# Tuning a helical minibinder against a Staphylococcus aureus enzyme

The target is the probable molybdenum cofactor guanylyltransferase of Staphylococcus aureus.

Target sequence: MKAIILAGGHSVRFGKPKAFAEVNGETFYSRVIKTLESTNMFNEIIISTNAQLATQFKYPNVVIDDENHNDKGPLAGIYTIMKQHPEEELFFVVSVDTPMITGKAVSTLYQFLVSHLIENHLDVAAFKEDGRFIPTIAFYSPNALGAITKALHSDNYSFKNVYHELSTDYLDVRDVDAPSYWYKNINYQHDLDALIQKL

Starting binder: SRVDRLMRRLMRLQKQQLKLFRKIMAVFRKMARTPRGSRRWARYLRRLQGLRRKMRKVFAKVQRTFRLLRQAEAEADAEDNRRRRRRR

Predicted starting complex, target first:
């Protein structure tokens, strides 16, 4: 299977793009790559970003959005990579905003998806927090590509616009045997400071 | 360590699941192109059921490995805490 790291945000909330923010001297994107590598589940790990950031990664496997879908958010990145890999049966999507993601989170969500395959078929298996789904920590089937494409040709690039057409199910973030901060979005310096206190 | 051995076991089992996942998806695609009630559709259904039984067996091994890993990690944490107390 392949992993997609969403790193296309231009937010400069840490004095630099969030993808290049650091925890204990390591960039968010590098931490995420190391975690995904440690699972030994992925034959390819791909950074999804924009043309402005693409050359700043010290990682060779970087993909920019399809030119027909510039500035359409994370769906454009998922679309671009899914189209480049039509033989692939499964994609894991994660954002650089969750730098503390664990291999157990990946494995636990994968087992949740597999349990559904025995009886059903899911297009998406995603985490949730307090009833709110997290589409940026999720497994996507290529069956989702049609709905993603339709959303990119509309004026609504939200994941909600995609998910309502798909077979989806959700695993609570608290069902992972991992530290309570593993799924936390790190968006502001105070989020990072709070995280460091717990490390 | 026991944690390292259990992690390697988990990785091997998940690779087996990925191979079964791909075979199941290939059978689903073939069944979608085959008339329901045909002899070929019935053959694909039997193949699917066999692959599902294999997946259930691997899934059970993974669940047991998760339980053992959780126990091994708890034991390692408890041992580390005892070492810290002895040094004080």
């Amino acid at each position: 299977m392949k992993a997609i790291i969403l790193a296309g945000g231009h937010s400069v909330r840490f004095g630099k793009p969030k993808a290049f923010a650091e925890v204990n001297g390591e960039t968010f994107y590098s931490r995420v790559i190391k975690t995904l590598e440690s699972t030994n589940m992925f034959n390819e790990i791909i950074i999804s970003t924009n043309a402005q950031l693409a050359t700043q990664f010290k990682y060779p496997n970087v993909v920019i959005d399809d030119e027909n879908h510039n500035d359409k958010g994370p769906l454009a990145g998922i679309y671009t990579i899914m189209k480049q890999h039509p033989e692939e049966e499964l994609f894991f999507v994660v954002s650089v905003d969750t730098p503390m993601i664990t291999g157990k989170a990946v494995s636990t969500l994968y087992q949740f998806l597999v349990s559904h395959l025995i009886e059903n078929h899911l297009d998406v298996a995603a985490f949730k927090e307090d009833g709110r789904f997290i589409p940026t920590i999720a497994f996507y089937s290529p069956n989702a590509l049609g709905a993603i494409t339709k959303a990119l040709h509309s004026d609504n690039y939200s994941f909600k616009n995609v998910y309502h057409e798909l077979s989806t199910d959700y695993l609570d973030v608290r069902d992972v045997d991992a530290p309570s901060y593993w799924y936390k979005n790190i968006n502001y310096q105070h989020d990072l400071d709070a995280l460091i206190q717990k490390l | 360590s026991r944690v390292d051995r259990l992690m390697r076991r988990l990785m091997r089992l998940q690779k087996q699941q990925l191979k079964l996942f791909r075979k199941i998806m290939a059978v689903f695609r073939k069944m979608a192109r085959t008339p329901r009630g045909s002899r070929r559709w019935a053959r694909y259904l039997r193949r699917l059921q066999g692959l599902r039984r294999k997946m259930r067996k691997v899934f059970a091994k993974v669940q047991r490995t998760f339980r053992l890993l959780r126990q091994a990690e708890a034991e390692a944490d408890a041992e580390d805490n005892r070492r810290r107390r002895r040094r004080r």

All structures and binding effects described here are predicted by computer, not measured in a laboratory.

## Along the target helix and beside Glu89

Problem: The binder's Gln17 rests against target Tyr110 and hydrogen-bonds to Gln111, while its Phe66 covers target Ser107 and Gln111. What does p.Gln17Met/p.Phe66Leu do?

Solution: The mutant is predicted to bind far worse, so the starting design remains the incumbent. Met17 touches target Tyr110 and Val114 without the hydrogen bond, and Leu66 hardly reaches Gln111. Either substitution could be responsible.

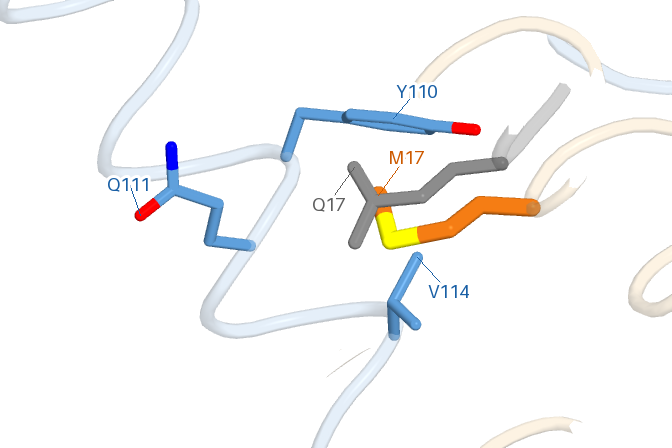
The p.Gln17Met site, with the old side chain gray, the new one orange, and target Tyr110, Gln111 and Val114 blue. These views use one predicted model apiece and draw its polar contacts as dashes; a bond that most other predictions lack is treated as absent in the text.

Problem: Arg70, on the binder's second helix, lies against target Asp177. How does p.Arg70Lys fare?

Solution: It gives a slight predicted gain and becomes the incumbent. Lysine keeps a positive charge against the same aspartate, so the contacts do not explain the difference.

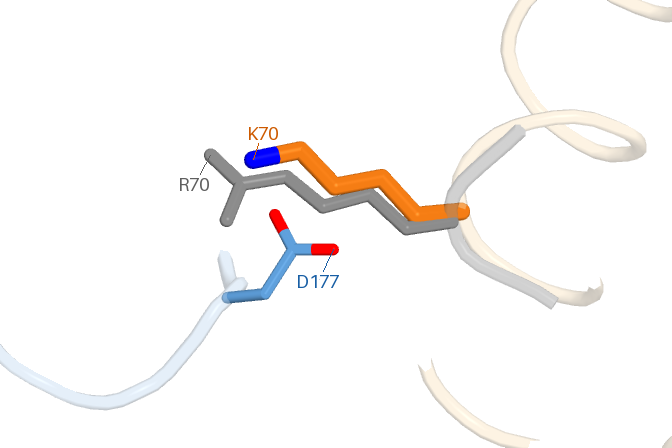
The p.Arg70Lys substitution beside target Asp177.

Problem: Met25, on the binder's first helix, leans on target Glu89. What follows from p.Met25Arg?

Solution: It is predicted to weaken binding and is dropped. Arg25 forms a salt bridge with Glu89 and hydrogen bonds to target His121 and Asn143, but binder Phe21, Ile24 and Phe59 each lose some packing. The new polar links may not repay that disturbance.

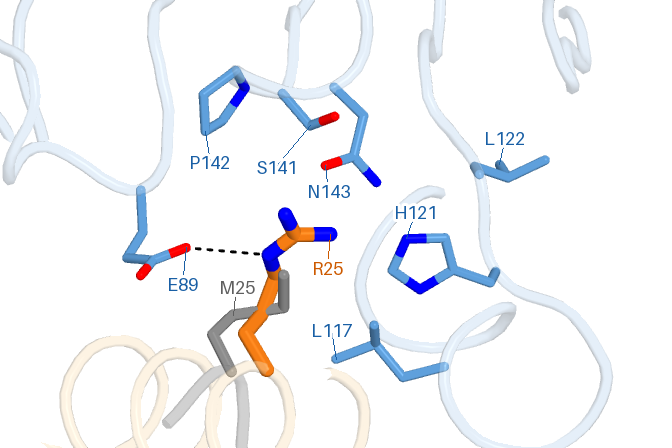
The p.Met25Arg substitution among target Glu89, His121 and Asn143.

Problem: Binder Gln17 hydrogen-bonds to target Gln111, which binder Val62 also touches. What happens with p.Gln17Lys/p.Val62Ile?

Solution: A large predicted loss leaves the incumbent in place. The binder cannot be positioned reliably, so its new contacts are unknown. Added charge or bulk near Gln111 might be the cause.

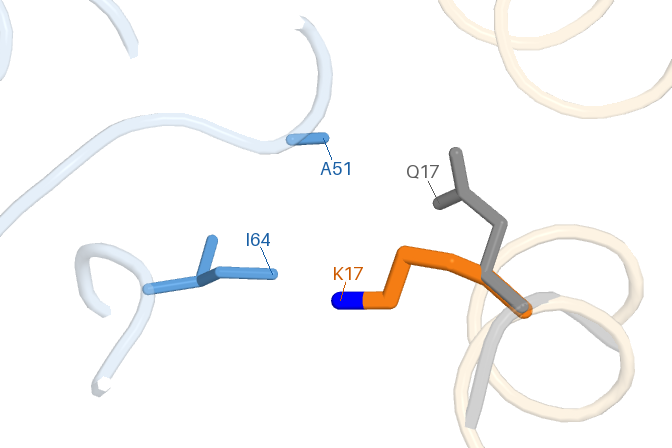
The p.Gln17Lys site, with the old binder overlaid on the new pose and target Ala51 and Ile64 drawn.

Problem: Binder Met25 contacts target Glu89, and binder Gln63 grazes target Gln111. Where does p.Met25Leu/p.Gln63Met land?

Solution: It comes out far behind in the prediction and is discarded. Leu25 only brushes target Glu89 and His121, and Met63 finds no lasting partner. Binder Gln14 and Arg22 also lose their polar links to target Ser107 and Glu88, which may contribute.

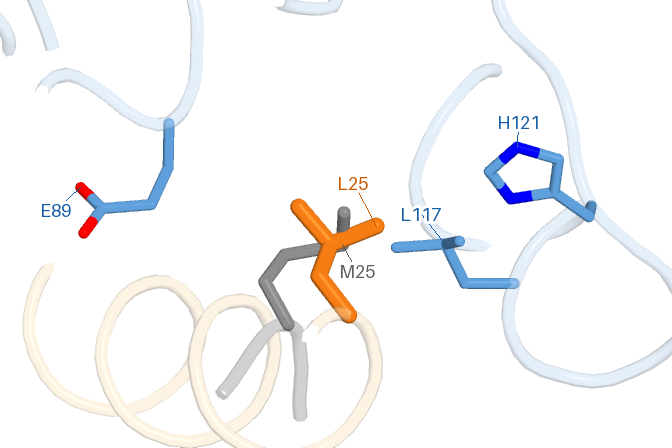
The p.Met25Leu substitution near target Glu89, Leu117 and His121.

Problem: Gln14, on the binder's first helix, hydrogen-bonds to target Ser107. What is the effect of p.Gln14Leu?

Solution: The substitution is predicted to impair binding, so Gln14 stays. Leu14 merely skims target Gln111, and the binder's salt bridges to Glu88 and Glu89 disappear. A leucine side chain cannot hydrogen-bond, which suggests that Ser107 needs a polar partner.

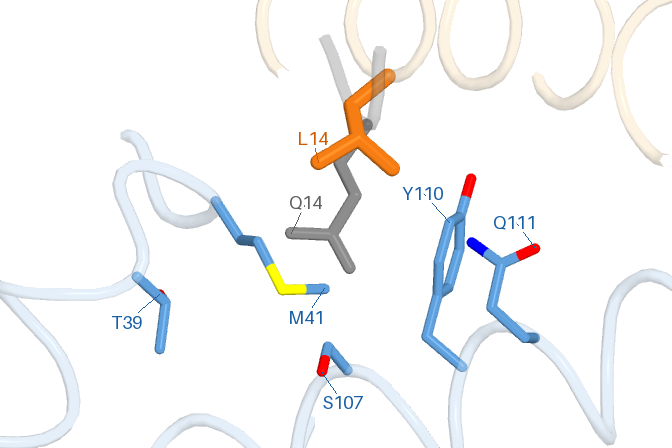
The p.Gln14Leu substitution with target Ser107, Tyr110 and Gln111.

## From Ser107 to the Leu117 and Ile118 patch

Problem: Binder Arg29 pairs with target Glu89, while binder Arg52 touches target Ile118 and hydrogen-bonds to the backbone there and at Leu117. What comes of p.Arg29His/p.Arg52Met?

Solution: Predicted binding is about the same, and the incumbent stands. His29 gives up the salt bridge, and Met52 settles against Leu117 and Ile118. Nonpolar packing may offset the lost polar bonds, or those bonds may be worth little.

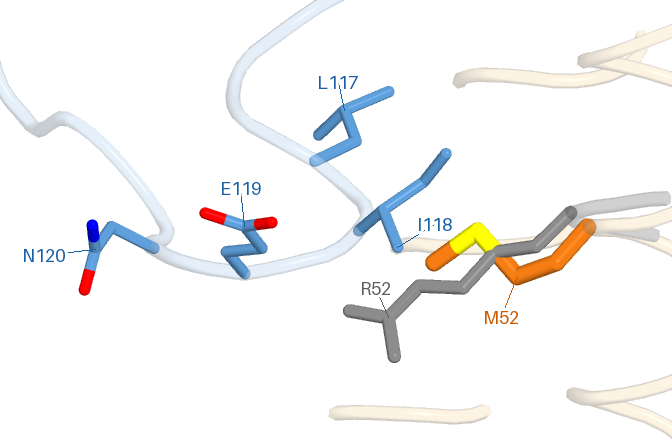
The p.Arg52Met substitution beside target Leu117, Ile118, Glu119 and Asn120.

Problem: Binder Gln14 bonds to target Ser107, and binder Phe59 lies across target Gln111, Ser115 and Ile118. How does p.Gln14Glu/p.Phe59Tyr compare?

Solution: This mutant is predicted to bind better, and both substitutions carry forward. Glu14 keeps the Ser107 hydrogen bond and adds contact with target Met41 and Tyr110, while Tyr59 retains its predecessor's partners. Binder Gln17, Phe21 and Arg22 gain packing too, suggesting a closer fit, though neither substitution can be credited alone.

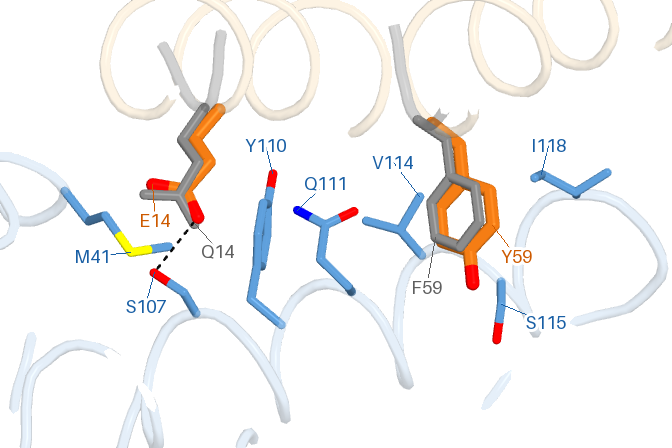
The p.Gln14Glu/p.Phe59Tyr pair with target Met41, Ser107, Tyr110, Gln111, Ser115 and Ile118.

Problem: Binder Met25 now sits loosely by target Glu89, Leu117, Ser141 and Asn143, and binder Tyr59 spans target Gln111, Ser115 and Ile118. What about p.Met25Arg/p.Tyr59Arg?

Solution: The result is a large predicted loss, and neither is kept. Arg25 forms a salt bridge with Glu89, while Arg59 bonds to the Gln111 backbone but leaves Ile118. Arg25 was unfavorable by itself earlier, and removing the ring at 59 plausibly adds to the cost.

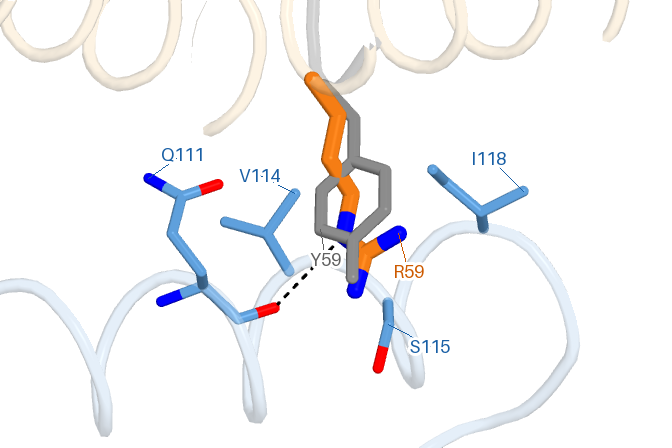
The p.Tyr59Arg substitution against target Gln111, Val114, Ser115 and Ile118.

Problem: Binder Phe21 nestles among target Glu89, Leu90, Leu113 and Leu117, and binder Arg52 bonds to the target backbone at Leu117, Ile118 and Asn120. What does p.Phe21Leu/p.Arg52Leu change?

Solution: The prediction is roughly level, so the incumbent stays. Leu21 holds on to Glu89 and Leu90, while Leu52 scarcely meets Leu117. New contacts, such as binder Lys15 against target Asn40, may compensate, and the Arg52 hydrogen bonds again look dispensable.

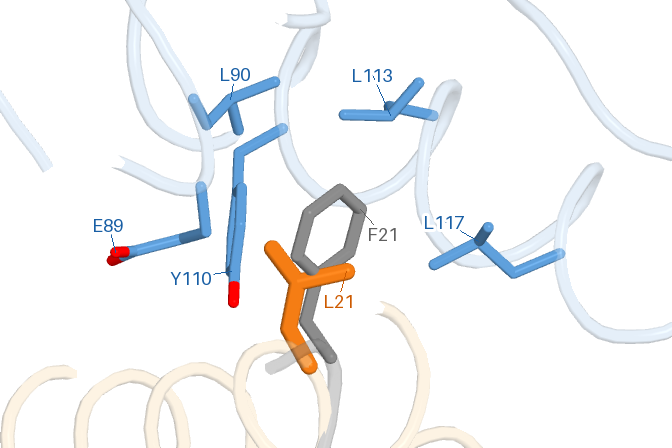
The p.Phe21Leu substitution among target Glu89, Leu90, Leu113 and Leu117.

Problem: Binder Ile24 touches target Leu117, and binder Val62 touches target Gln111. How does p.Ile24Val/p.Val62Ile, shrinking one and enlarging the other, turn out?

Solution: It is predicted to weaken binding greatly and is set aside. Val24 loses steady contact, Ile62 still meets Gln111, and binder Glu14 and Leu18 lose interactions with target Tyr110. Both mutants containing Ile62 fall far behind, hinting at limited room, though neither isolates it.

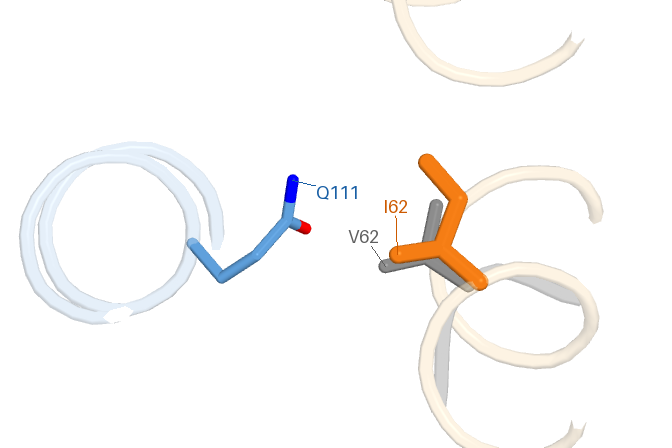
The p.Val62Ile substitution next to target Gln111.

## Around Glu89 and the edges of the interface

Problem: Binder Met25 lightly contacts target Glu89 and its surroundings, and binder Lys70 rests on target Asp177. What results from p.Met25Arg/p.Lys70Arg?

Solution: The mutant comes out behind in the prediction and is not adopted. Arg25 pairs with Glu89 and hydrogen-bonds to target Ser141 and Asn143, while Arg70 keeps the Asp177 contact. Reversing the slight gain at 70 may contribute, and stripping water from Arg25 may cost more than its bonds return.

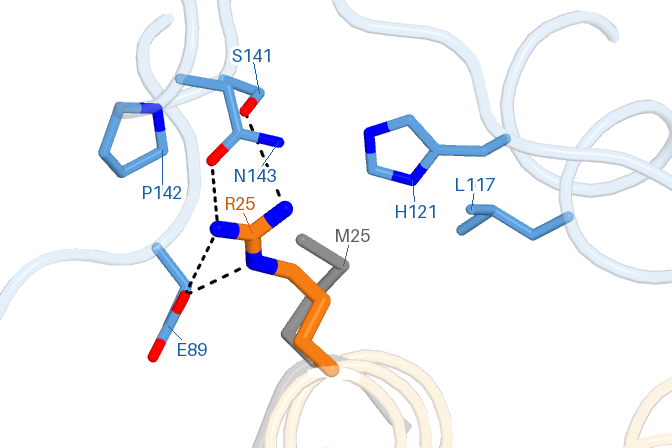
The p.Met25Arg substitution with target Glu89, Ser141 and Asn143.

Problem: Binder Phe21 contacts target Glu89, Leu90, Leu113 and Leu117, and binder Phe66 lies over target Ser107 and Gln111. What does p.Phe21Tyr/p.Phe66Met bring?

Solution: The pair is predicted to strengthen binding and becomes the incumbent. Tyr21 keeps all those partners except Leu113, Met66 only grazes target Thr108 and Gln111, and binder Glu14 gains a backbone hydrogen bond with target Tyr110. A hydroxyl may suit the partly polar surroundings of position 21, but the contacts do not show which substitution helps.

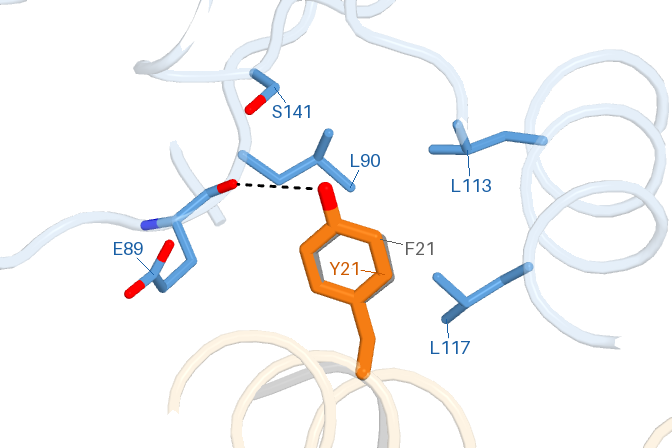
The p.Phe21Tyr substitution among target Glu89, Leu90, Leu113, Leu117 and Ser141.

Problem: Binder Leu18 touches target Met1 and shares a backbone hydrogen bond with Tyr110, while binder Met25 brushes target Glu89 and Leu117. How does p.Leu18Gln/p.Met25Val do?

Solution: Predicted binding hardly moves, and the incumbent is retained. Gln18 shifts to target Met41 and preserves the backbone bond, while Val25 sits against Glu89. Contacts gained and lost elsewhere may cancel out.

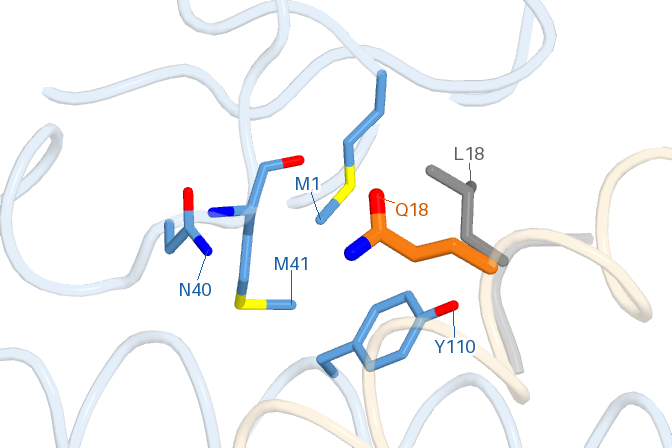
The p.Leu18Gln substitution near target Met1, Asn40, Met41 and Tyr110.

Problem: Glu73, on the binder's second helix, forms a salt bridge with target Lys104 and lies near the negatively charged target Asp177. What happens with p.Glu73Thr?

Solution: There is no clear predicted gain or loss, so Glu73 stays. Thr73 makes no lasting contact with the target. Removing an attraction and a repulsion together probably leaves the balance unchanged.

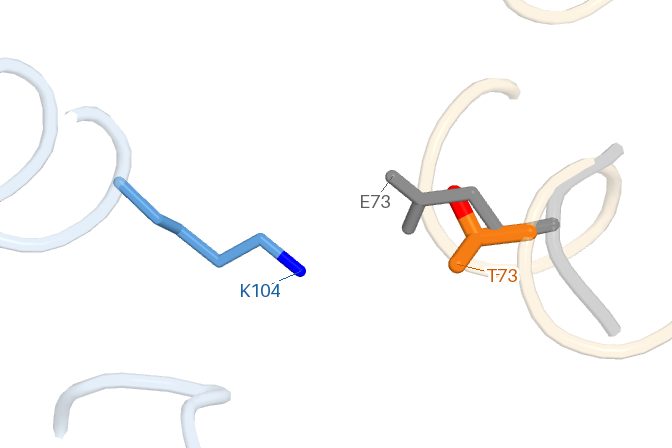
The p.Glu73Thr substitution beside target Lys104.

## The whole interface

The best design carries p.Gln14Glu/p.Phe21Tyr/p.Phe59Tyr/p.Phe66Met/p.Arg70Lys and is predicted to bind far better than the start, with a confidently modelled interface.

Final binder: SRVDRLMRRLMRLEKQQLKLYRKIMAVFRKMARTPRGSRRWARYLRRLQGLRRKMRKVYAKVQRTMRLLKQAEAEADAEDNRRRRRRR

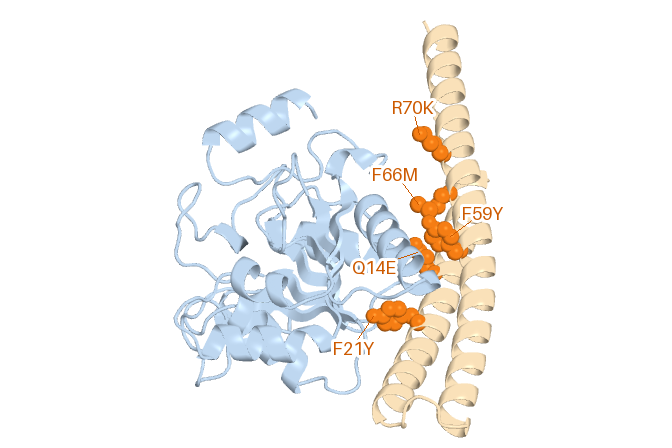
The final complex, with the target pale blue, the binder pale orange and side chains that differ from the start as orange spheres.

The predictions favor a binder whose two helices hold the target helix from Ser107 to Ile118 with a mix of polar and nonpolar side chains. Binder position 14 does best with a hydrogen-bonding partner for target Ser107. Gln17 and the compact Val62 appear to suit target Gln111, while Ile24 and an aromatic ring at 59 cover target Leu117 and Ile118, although that evidence comes from paired substitutions.

The favored combinations on the binder are Glu14 with Tyr59, and Tyr21 with Met66, with Tyr21 lying against target Glu89, Leu90 and Leu117. Lysine has a slight edge over arginine at 70. Binder positions 18, 29, 52 and 73 look more tolerant.

The predictions argue against leucine at 14 and arginine at 25, where methionine or valine is accommodated. Less certainly, they disfavor replacing Gln17, shortening Ile24, enlarging Val62, putting arginine at 59, or combining Leu25 with Met63. On this surface, they favor preserving the fit along the target helix over adding a salt bridge to target Glu89.